Side-chain swaps in a minibinder against a DUF4129 domain

The binder covers a mostly helical face of a DUF4129 domain-containing protein from Actinomycetes, where arginines stand among aliphatic and aromatic side chains. A 65-residue minibinder, it meets this surface mainly through a loop and its second and third helices. All structures and binding effects here are computed estimates that await experimental confirmation.

Target sequence: QLRADAERSARSGDWDEATVLRFRALARGLLERDLIDPAPGATAQSIARDISTAFPIESAAVRSAAASFDDVRYLRHPATEQSYSELAATDDRLVALRPELVIS

Starting binder: MDNLSEEEIKKFIEEQKKKSPIKLNGDESKAERDYEKLADSFEELRKKLSPEAFEAVKNKVLGGN

The two are predicted to dock like this:
Amino acid sequence: QLRADAERSARSGDWDEATVLRFRALARGLLERDLIDPAPGATAQSIARDISTAFPIESAAVRSAAASFDDVRYLRHPATEQSYSELAATDDRLVALRPELVIS
Amino acid sequence: MDNLSEEEIKKFIEEQKKKSPIKLNGDESKAERDYEKLADSFEELRKKLSPEAFEAVKNKVLGGN
Repeated sequence: QLRADAERSARSGDWDEATVLRFRALARGLLERDLIDPAPGATAQSIARDISTAFPIESAAVRSAAASFDDVRYLRHPATEQSYSELAATDDRLVALRPELVIS
Repeated sequence: MDNLSEEEIKKFIEEQKKKSPIKLNGDESKAERDYEKLADSFEELRKKLSPEAFEAVKNKVLGGN
């Protein structure tokens, strides 16, 4: 329900909350598909690196997504509608992508 | 008064890495209070460190090991 909560926050104009919730939804979705396996103490940046391994074409986008999360959550830089929309589009693409197996 | 030592900075980094900076489950209200304390700490460190030193600490805490 994180993705739905993020979309609700975005409709209310709360881009900070929306950004935090959407990045968690992005990472959670990949974890549920067994495409990432974050270690205890994982950071948004380490999760972005794990995602980049599974989806190299999205490497820049997921790095930006993790930066947006950190900017909002820890660095007190307000999110914007534009930065949230870019994160949401990255999430949508990852949901639609079939993984290219890094190891095979 | 006192400058932050490299040991104090390293200890701060180690302590923050023990926490789960991102929680993938939906319920994290306790974690939110810990996250706010980290944000407060970064705000204070930004006052005490040069921009380059702050970036290095930030990257070590937020970039993972």

Each step swaps binder residues in the parent, the best design up to that point, and is judged against it. Residues belong to the binder unless assigned to the target.

1. K19->A shortens a helix 1 lysine that grazes target G41. The variant is predicted to match the parent, which is retained. A19 brushes target Y74, and K23 gains a backbone hydrogen bond to target R24. The lysine probably contributes little.

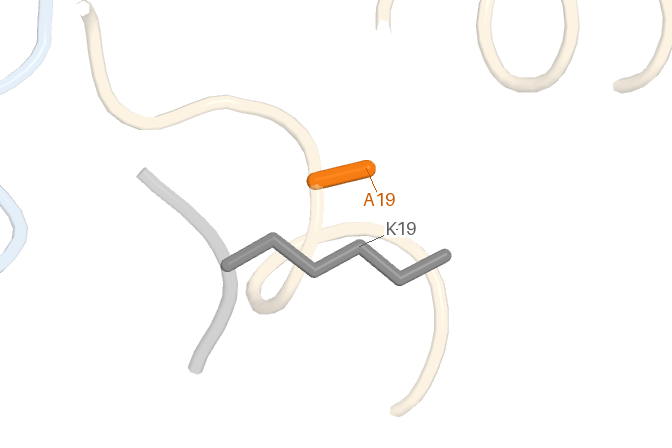
K19->A, with no target residue near enough to draw; close-ups show the old side chain in gray, the new in orange and target residues in blue. Only one of the repeated predictions is pictured each time, with dashes for its possible hydrogen bonds; only those that persist from model to model count as bonds in the text.

2. G63->Y replaces a helix 3 glycine whose backbone hydrogen-bonds to target R49. If this swap is applied, predicted binding falls sharply. No reliable complex emerges, perhaps because the close backbone approach leaves no room for a ring.

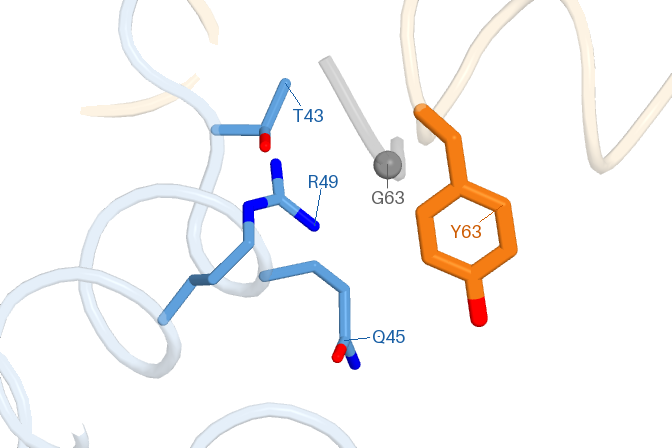
G63->Y beside target T43, Q45 and R49.

3. F54->I puts a branched side chain in place of a helix 3 ring lightly touching target L75. Computationally, the variant binds far less favorably than the parent. Its placement is uncertain. So faint a contact hardly explains the loss, and the ring may instead support the binder's fold.

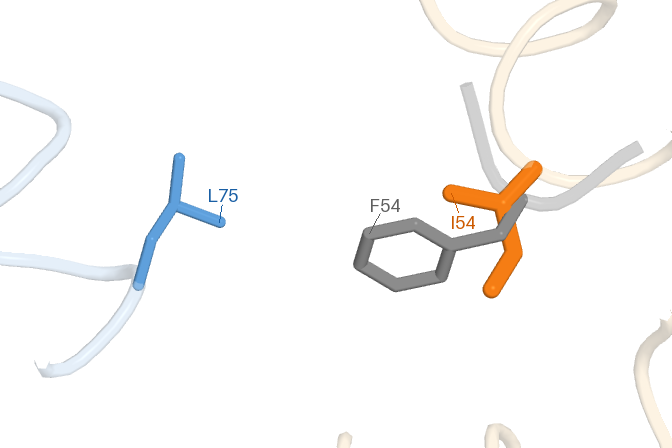
F54->I near target L75, with the variant overlaid on the earlier pose.

4. Y35->F/E43->K/F54->Y alters a helix 2 tyrosine resting against target R73 and Y74, along with residues that skim target R76 and L75, respectively. The set is predicted to underperform the parent by a wide margin. No dependable pose results. Lysine may be repelled by target R76, but the effects cannot be separated.

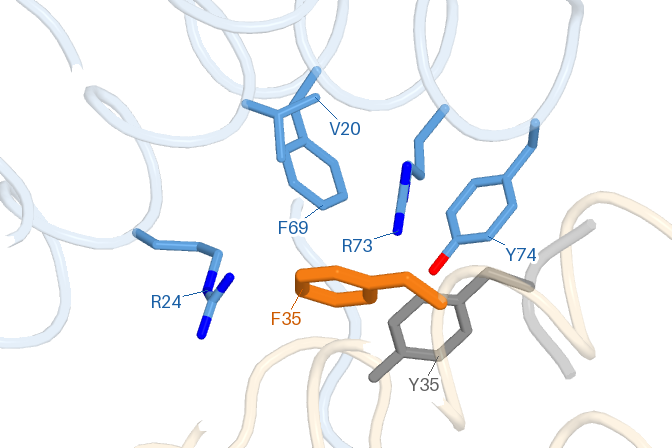
Y35->F among target V20, R24, F69, R73 and Y74.

5. E43->D shortens the helix 2 acid at the fringe of target R76. With this swap, binding is expected to rise, and the variant becomes the parent. D43 forms a salt bridge with that arginine, while Y35 gains contact with target F69. The shorter chain probably holds its carboxylate in a better position for pairing.

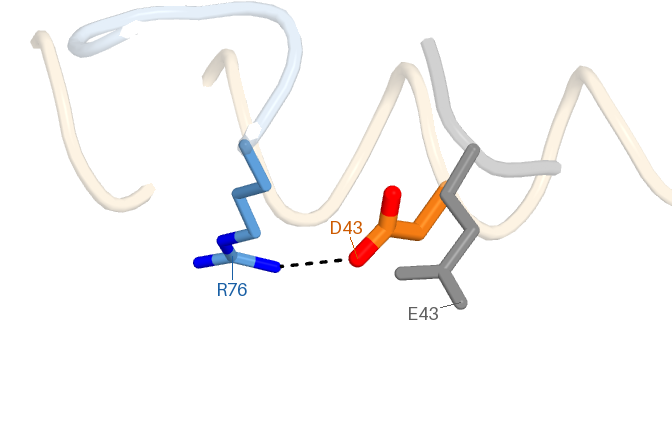
E43->D beside target R76.

6. E32->K/Y35->F/D40->F removes helix 2 acids paired with target R73 and R76, respectively, and the hydroxyl of a tyrosine lying against target F69, R73 and Y74. In the model, this binder compares very poorly with the parent. It finds no settled position. Losing negative charge opposite arginines is a plausible cause, though no swap is isolated.

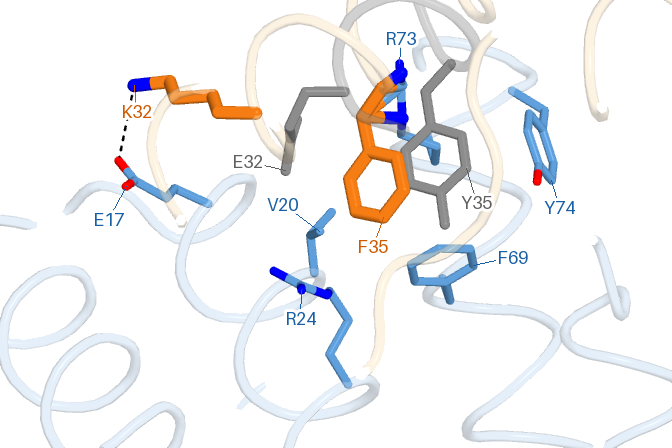
Y35->F and E32->K near target E17, R24, F69, R73 and Y74.

7. L38->Q makes polar a helix 2 residue that leans on target Y74. The variant's predicted standing is below the parent's. Q38 keeps that contact and hydrogen-bonds to target R73, but Y35 and A39 lose touch with target Y74, and E28 loses its salt bridge to target R24. New hydrogen bonds, including those from S20, apparently fail to repay the disturbed packing.

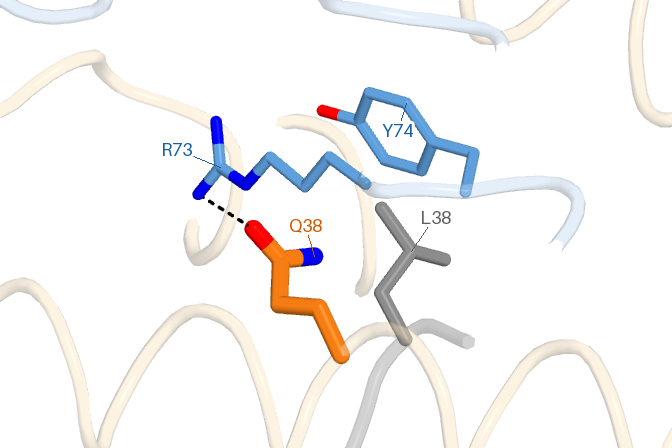
L38->Q beside target R73 and Y74.

8. S20->Y/D43->S/G64->Q changes a helix 1 serine with a backbone hydrogen bond to target Y74, the aspartate paired with target R76, and a loop glycine skirting target T43 and R49. If all are applied, computed binding drops steeply. The complex cannot be placed reliably; added bulk, the missing acid or both could be responsible.

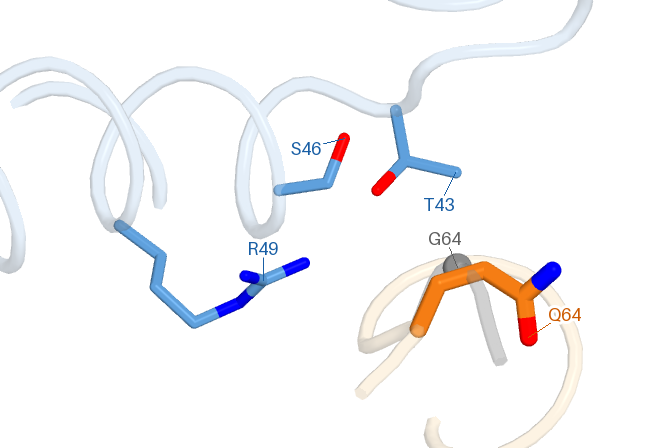
G64->Q near target T43, S46 and R49.

9. E36->Y replaces a helix 2 glutamate that bridges target R73 and R76. Computationally, the variant binds less favorably than the parent. Its pose is doubtful, but a neutral ring cannot form salt bridges, which suggests that charge matters here.

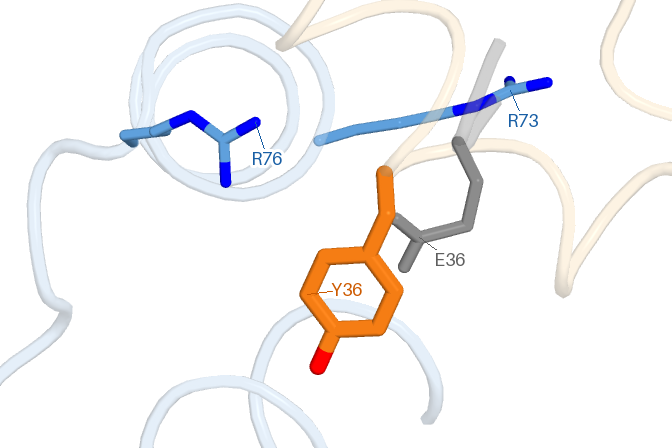
E36->Y with target R73 and R76.

10. E28->I puts a hydrophobic residue in place of the helix 2 acid paired with target R24. The variant is predicted to outperform the parent and succeeds it. I28 only grazes the arginine, and Y35 loses contact with target F69. These contacts do not explain the gain, although the salt bridge appears dispensable.

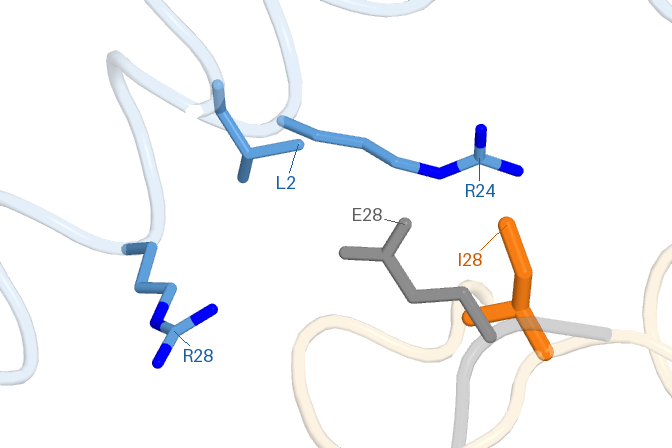
E28->I near target L2, R24 and R28.

11. E32->D/Y35->K/D40->K shortens the acid bridging target R24 and R73, and puts lysines in place of the ring against target R73 and Y74 and the acid paired with target R76. With these swaps, binding is expected to fall greatly. No trustworthy pose is found. Repulsion from the arginines and the shorter reach of D32 may each contribute.

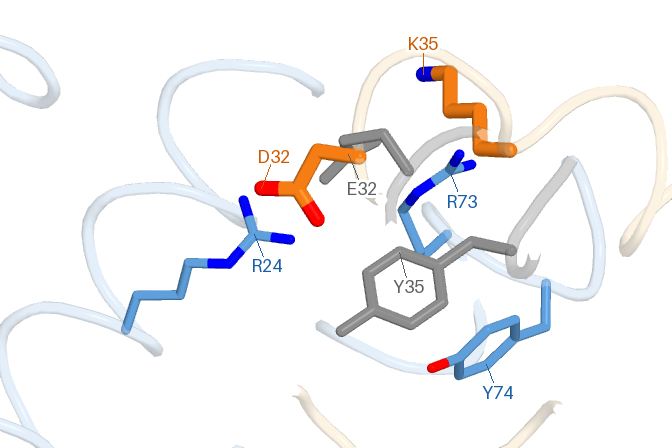
E32->D and Y35->K near target R24, R73 and Y74, with the variant overlaid on the earlier pose.

12. I22->W/Y35->K/E36->R enlarges a loop residue nestled against target F23, T43 and F69. It also makes basic both the tyrosine against target R73 and Y74 and the acid bridging target R73 and R76. The modelled binder compares very unfavorably with the parent. Its docking is unresolved, and crowding cannot be distinguished from charge repulsion as the cause.

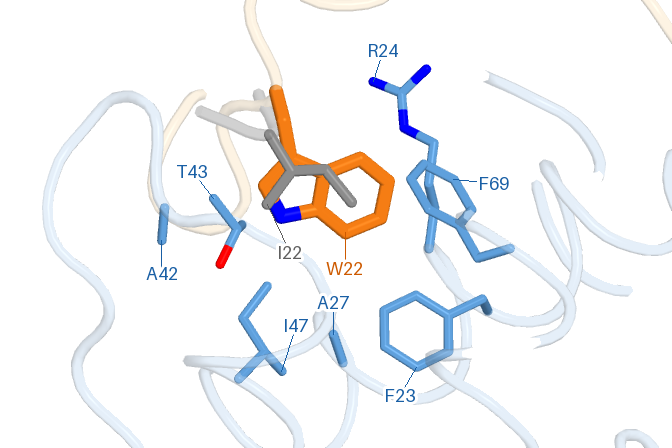
I22->W among target F23, R24, A27, A42, T43, I47 and F69.

13. Y35->Q exchanges the ring against target R73 and Y74 for an amide. The prediction places this variant above the parent, and it is carried forward. Q35 keeps both contacts and hydrogen-bonds to target R73, although E32 loses its salt bridge to that arginine. A slimmer side chain may simply fit better here.

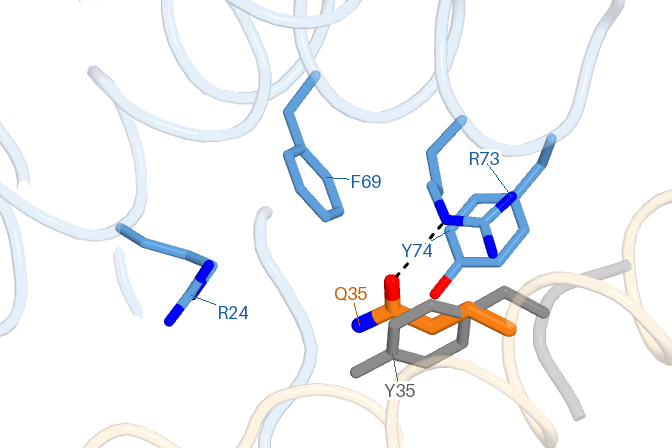
Y35->Q among target R24, F69, R73 and Y74.

14. K23->F replaces a loop lysine with no lasting target contact. If it is applied, predicted binding goes down. The new ring lies against target R24 and R28, and E32 and E36 regain salt bridges to target R73. However, P21 leaves target G41, and I22 loses its backbone hydrogen bond with target A42. In this parent, the ring seems to unseat the loop.

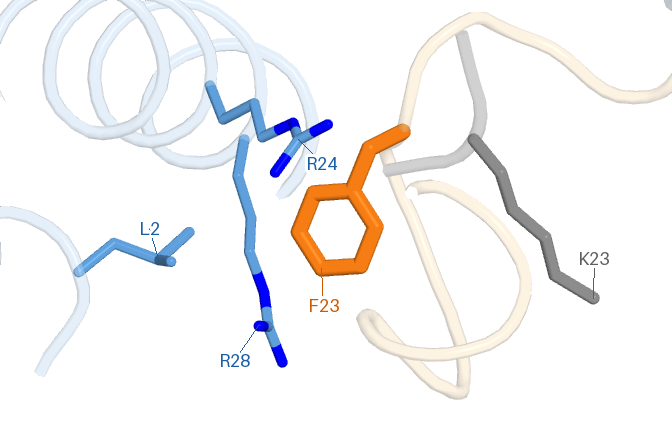
K23->F near target L2, R24 and R28.

15. L24->P/A39->N/F42->M alters a loop leucine against target A27 and L31, a helix 2 alanine against target Y74, and a ring against target Y74 and L75. Computationally, the variant binds much less well than the parent. No convincing complex forms. Proline may distort the loop, or the other swaps may spoil the hydrophobic cover of target Y74.

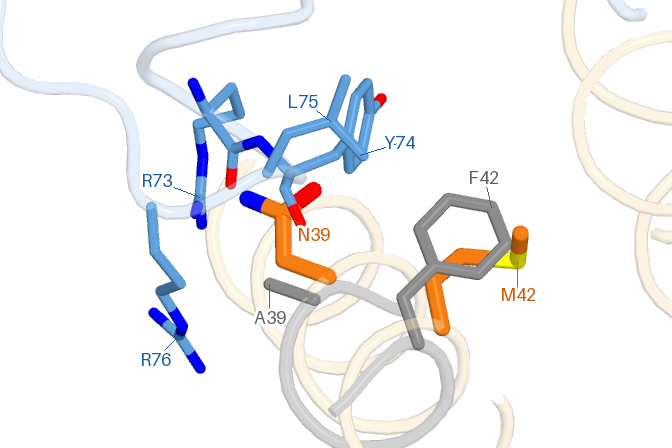
A39->N and F42->M near target R73, Y74, L75 and R76, with the variant overlaid on the earlier pose.

16. S20->A/K23->F/Q35->A changes a serine hydrogen-bonded to the backbone of target G41, the unengaged loop lysine, and the glutamine bonded to target R73. The set is predicted to outperform the parent and is adopted. A20 makes a backbone hydrogen bond to target Y74, A35 still meets target R73 and Y74, and binder F23 skims target R24 and P40. I22 gains contact with target F23 and a backbone hydrogen bond to target R24. Since K23->F alone was unfavorable, the alanines may let the loop settle differently.

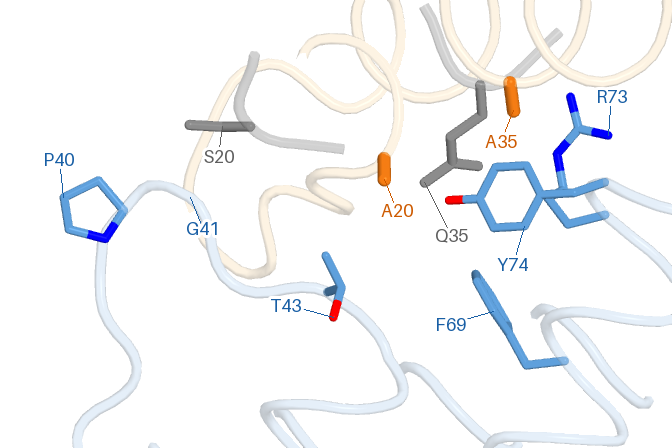
Q35->A and S20->A near target P40, G41, T43, F69, R73 and Y74.

17. K19->L/L24->E/D34->N replaces a lysine brushing target Y74, a helix 2 aspartate with no steady partner, and the loop leucine, which contacts target A27, L31 and I47 and hydrogen-bonds through its backbone to target R28. With these swaps, binding is expected to go up, giving a new parent. None of the new residues engages the target steadily, but binder F23 now lies against target A27 and L31. The ring appears to inherit the leucine's place, though no single swap can be credited.

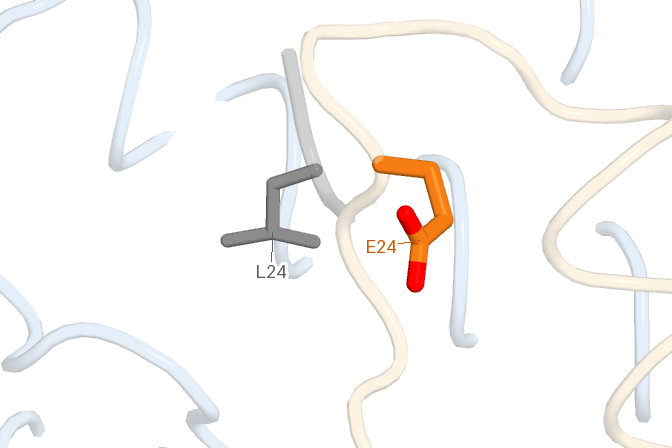
L24->E, with the old binder overlaid on the new pose and no target residue near enough to draw.

18. E32->D shortens a glutamate that both lies along and forms salt bridges with target R24 and R73. In the model, this binder fares far worse than the parent. D32 keeps the salt bridges but loses the packing against target R24 and the backbone hydrogen bond to target R73. Farther away, binder F23 leaves target P38, and G64 releases target R49. Length therefore seems to matter as well as charge.

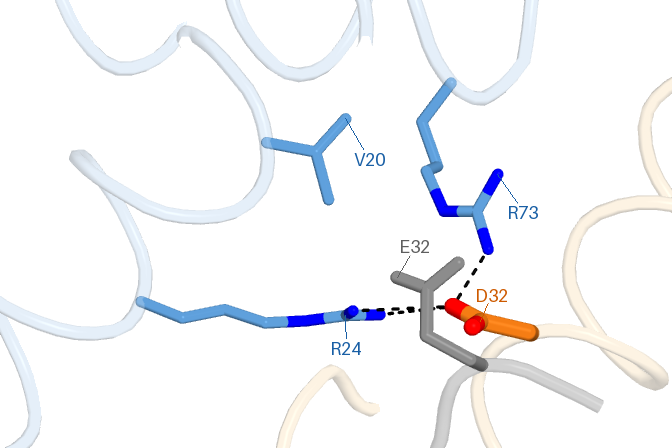
E32->D near target V20, R24 and R73.

19. P21->E/I22->V/F42->L changes the loop proline against target G41, the isoleucine among target F23, T43, I47 and F69, and the ring against target Y74. The set is predicted to fall far short of the parent. E21 keeps its contact, but V22 loses target F23 and the backbone bond to target R24, and L42 only grazes target Y74 and L75. E32 also disengages from target R24. The smaller hydrophobic residues may underfill their sites, though proline's lost rigidity could contribute.

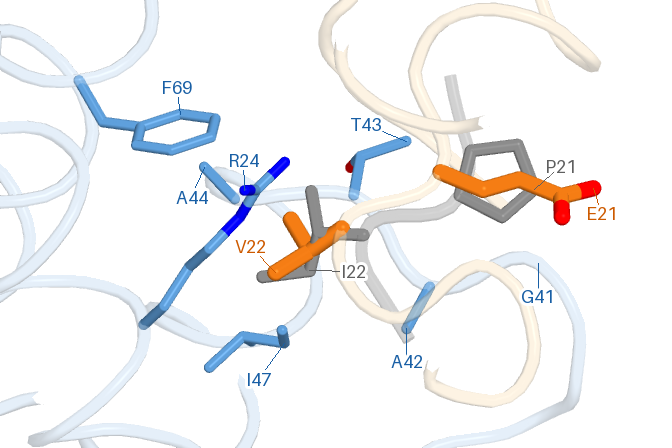
I22->V and P21->E near target R24, G41, A42, T43, I47 and F69.

The best design overall comes from step 17 and is predicted to bind far better than the start, with a confidently modelled interface. It carries K19->L/S20->A/K23->F/L24->E/E28->I/D34->N/Y35->A/E43->D.

Final binder: MDNLSEEEIKKFIEEQKKLAPIFENGDISKAERNAEKLADSFDELRKKLSPEAFEAVKNKVLGGN

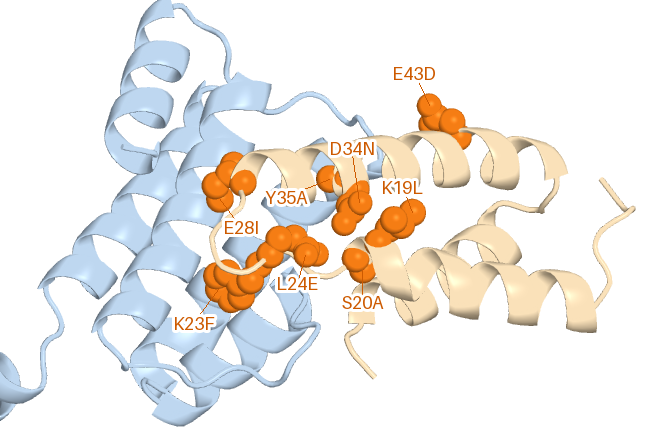
The final complex, with the target in pale blue, the binder in pale orange and side chains that differ from the start as orange spheres.

The predictions favor an acidic helix 2 facing the target's arginines. Position 32 prefers full-length glutamate, reaching target R24 and R73. E36 spans target R73 and R76, while D40 and the short D43 also pair with target R76. Position 28 does better with isoleucine, which in the final design rests against target L2.

They also favor hydrophobic cover for target Y74, supplied by L38, A39, F42 and L62, with F54 and K58 against target L75. Position 35 does well with glutamine or, alongside other swaps, alanine. In the loop, I22 sits among target F23, T43, I47 and F69. Binder F23 covers target A27, L31, P38 and I47, but is favored only with accompanying changes. G63 and G64 offer their backbones to target R49.

The predictions argue against a ring at 36 or 63, glutamine at 38, isoleucine at 54 and aspartate at 32. On weaker evidence from combined swaps, they also discourage basic residues opposite the arginines and resizing I22 or F42.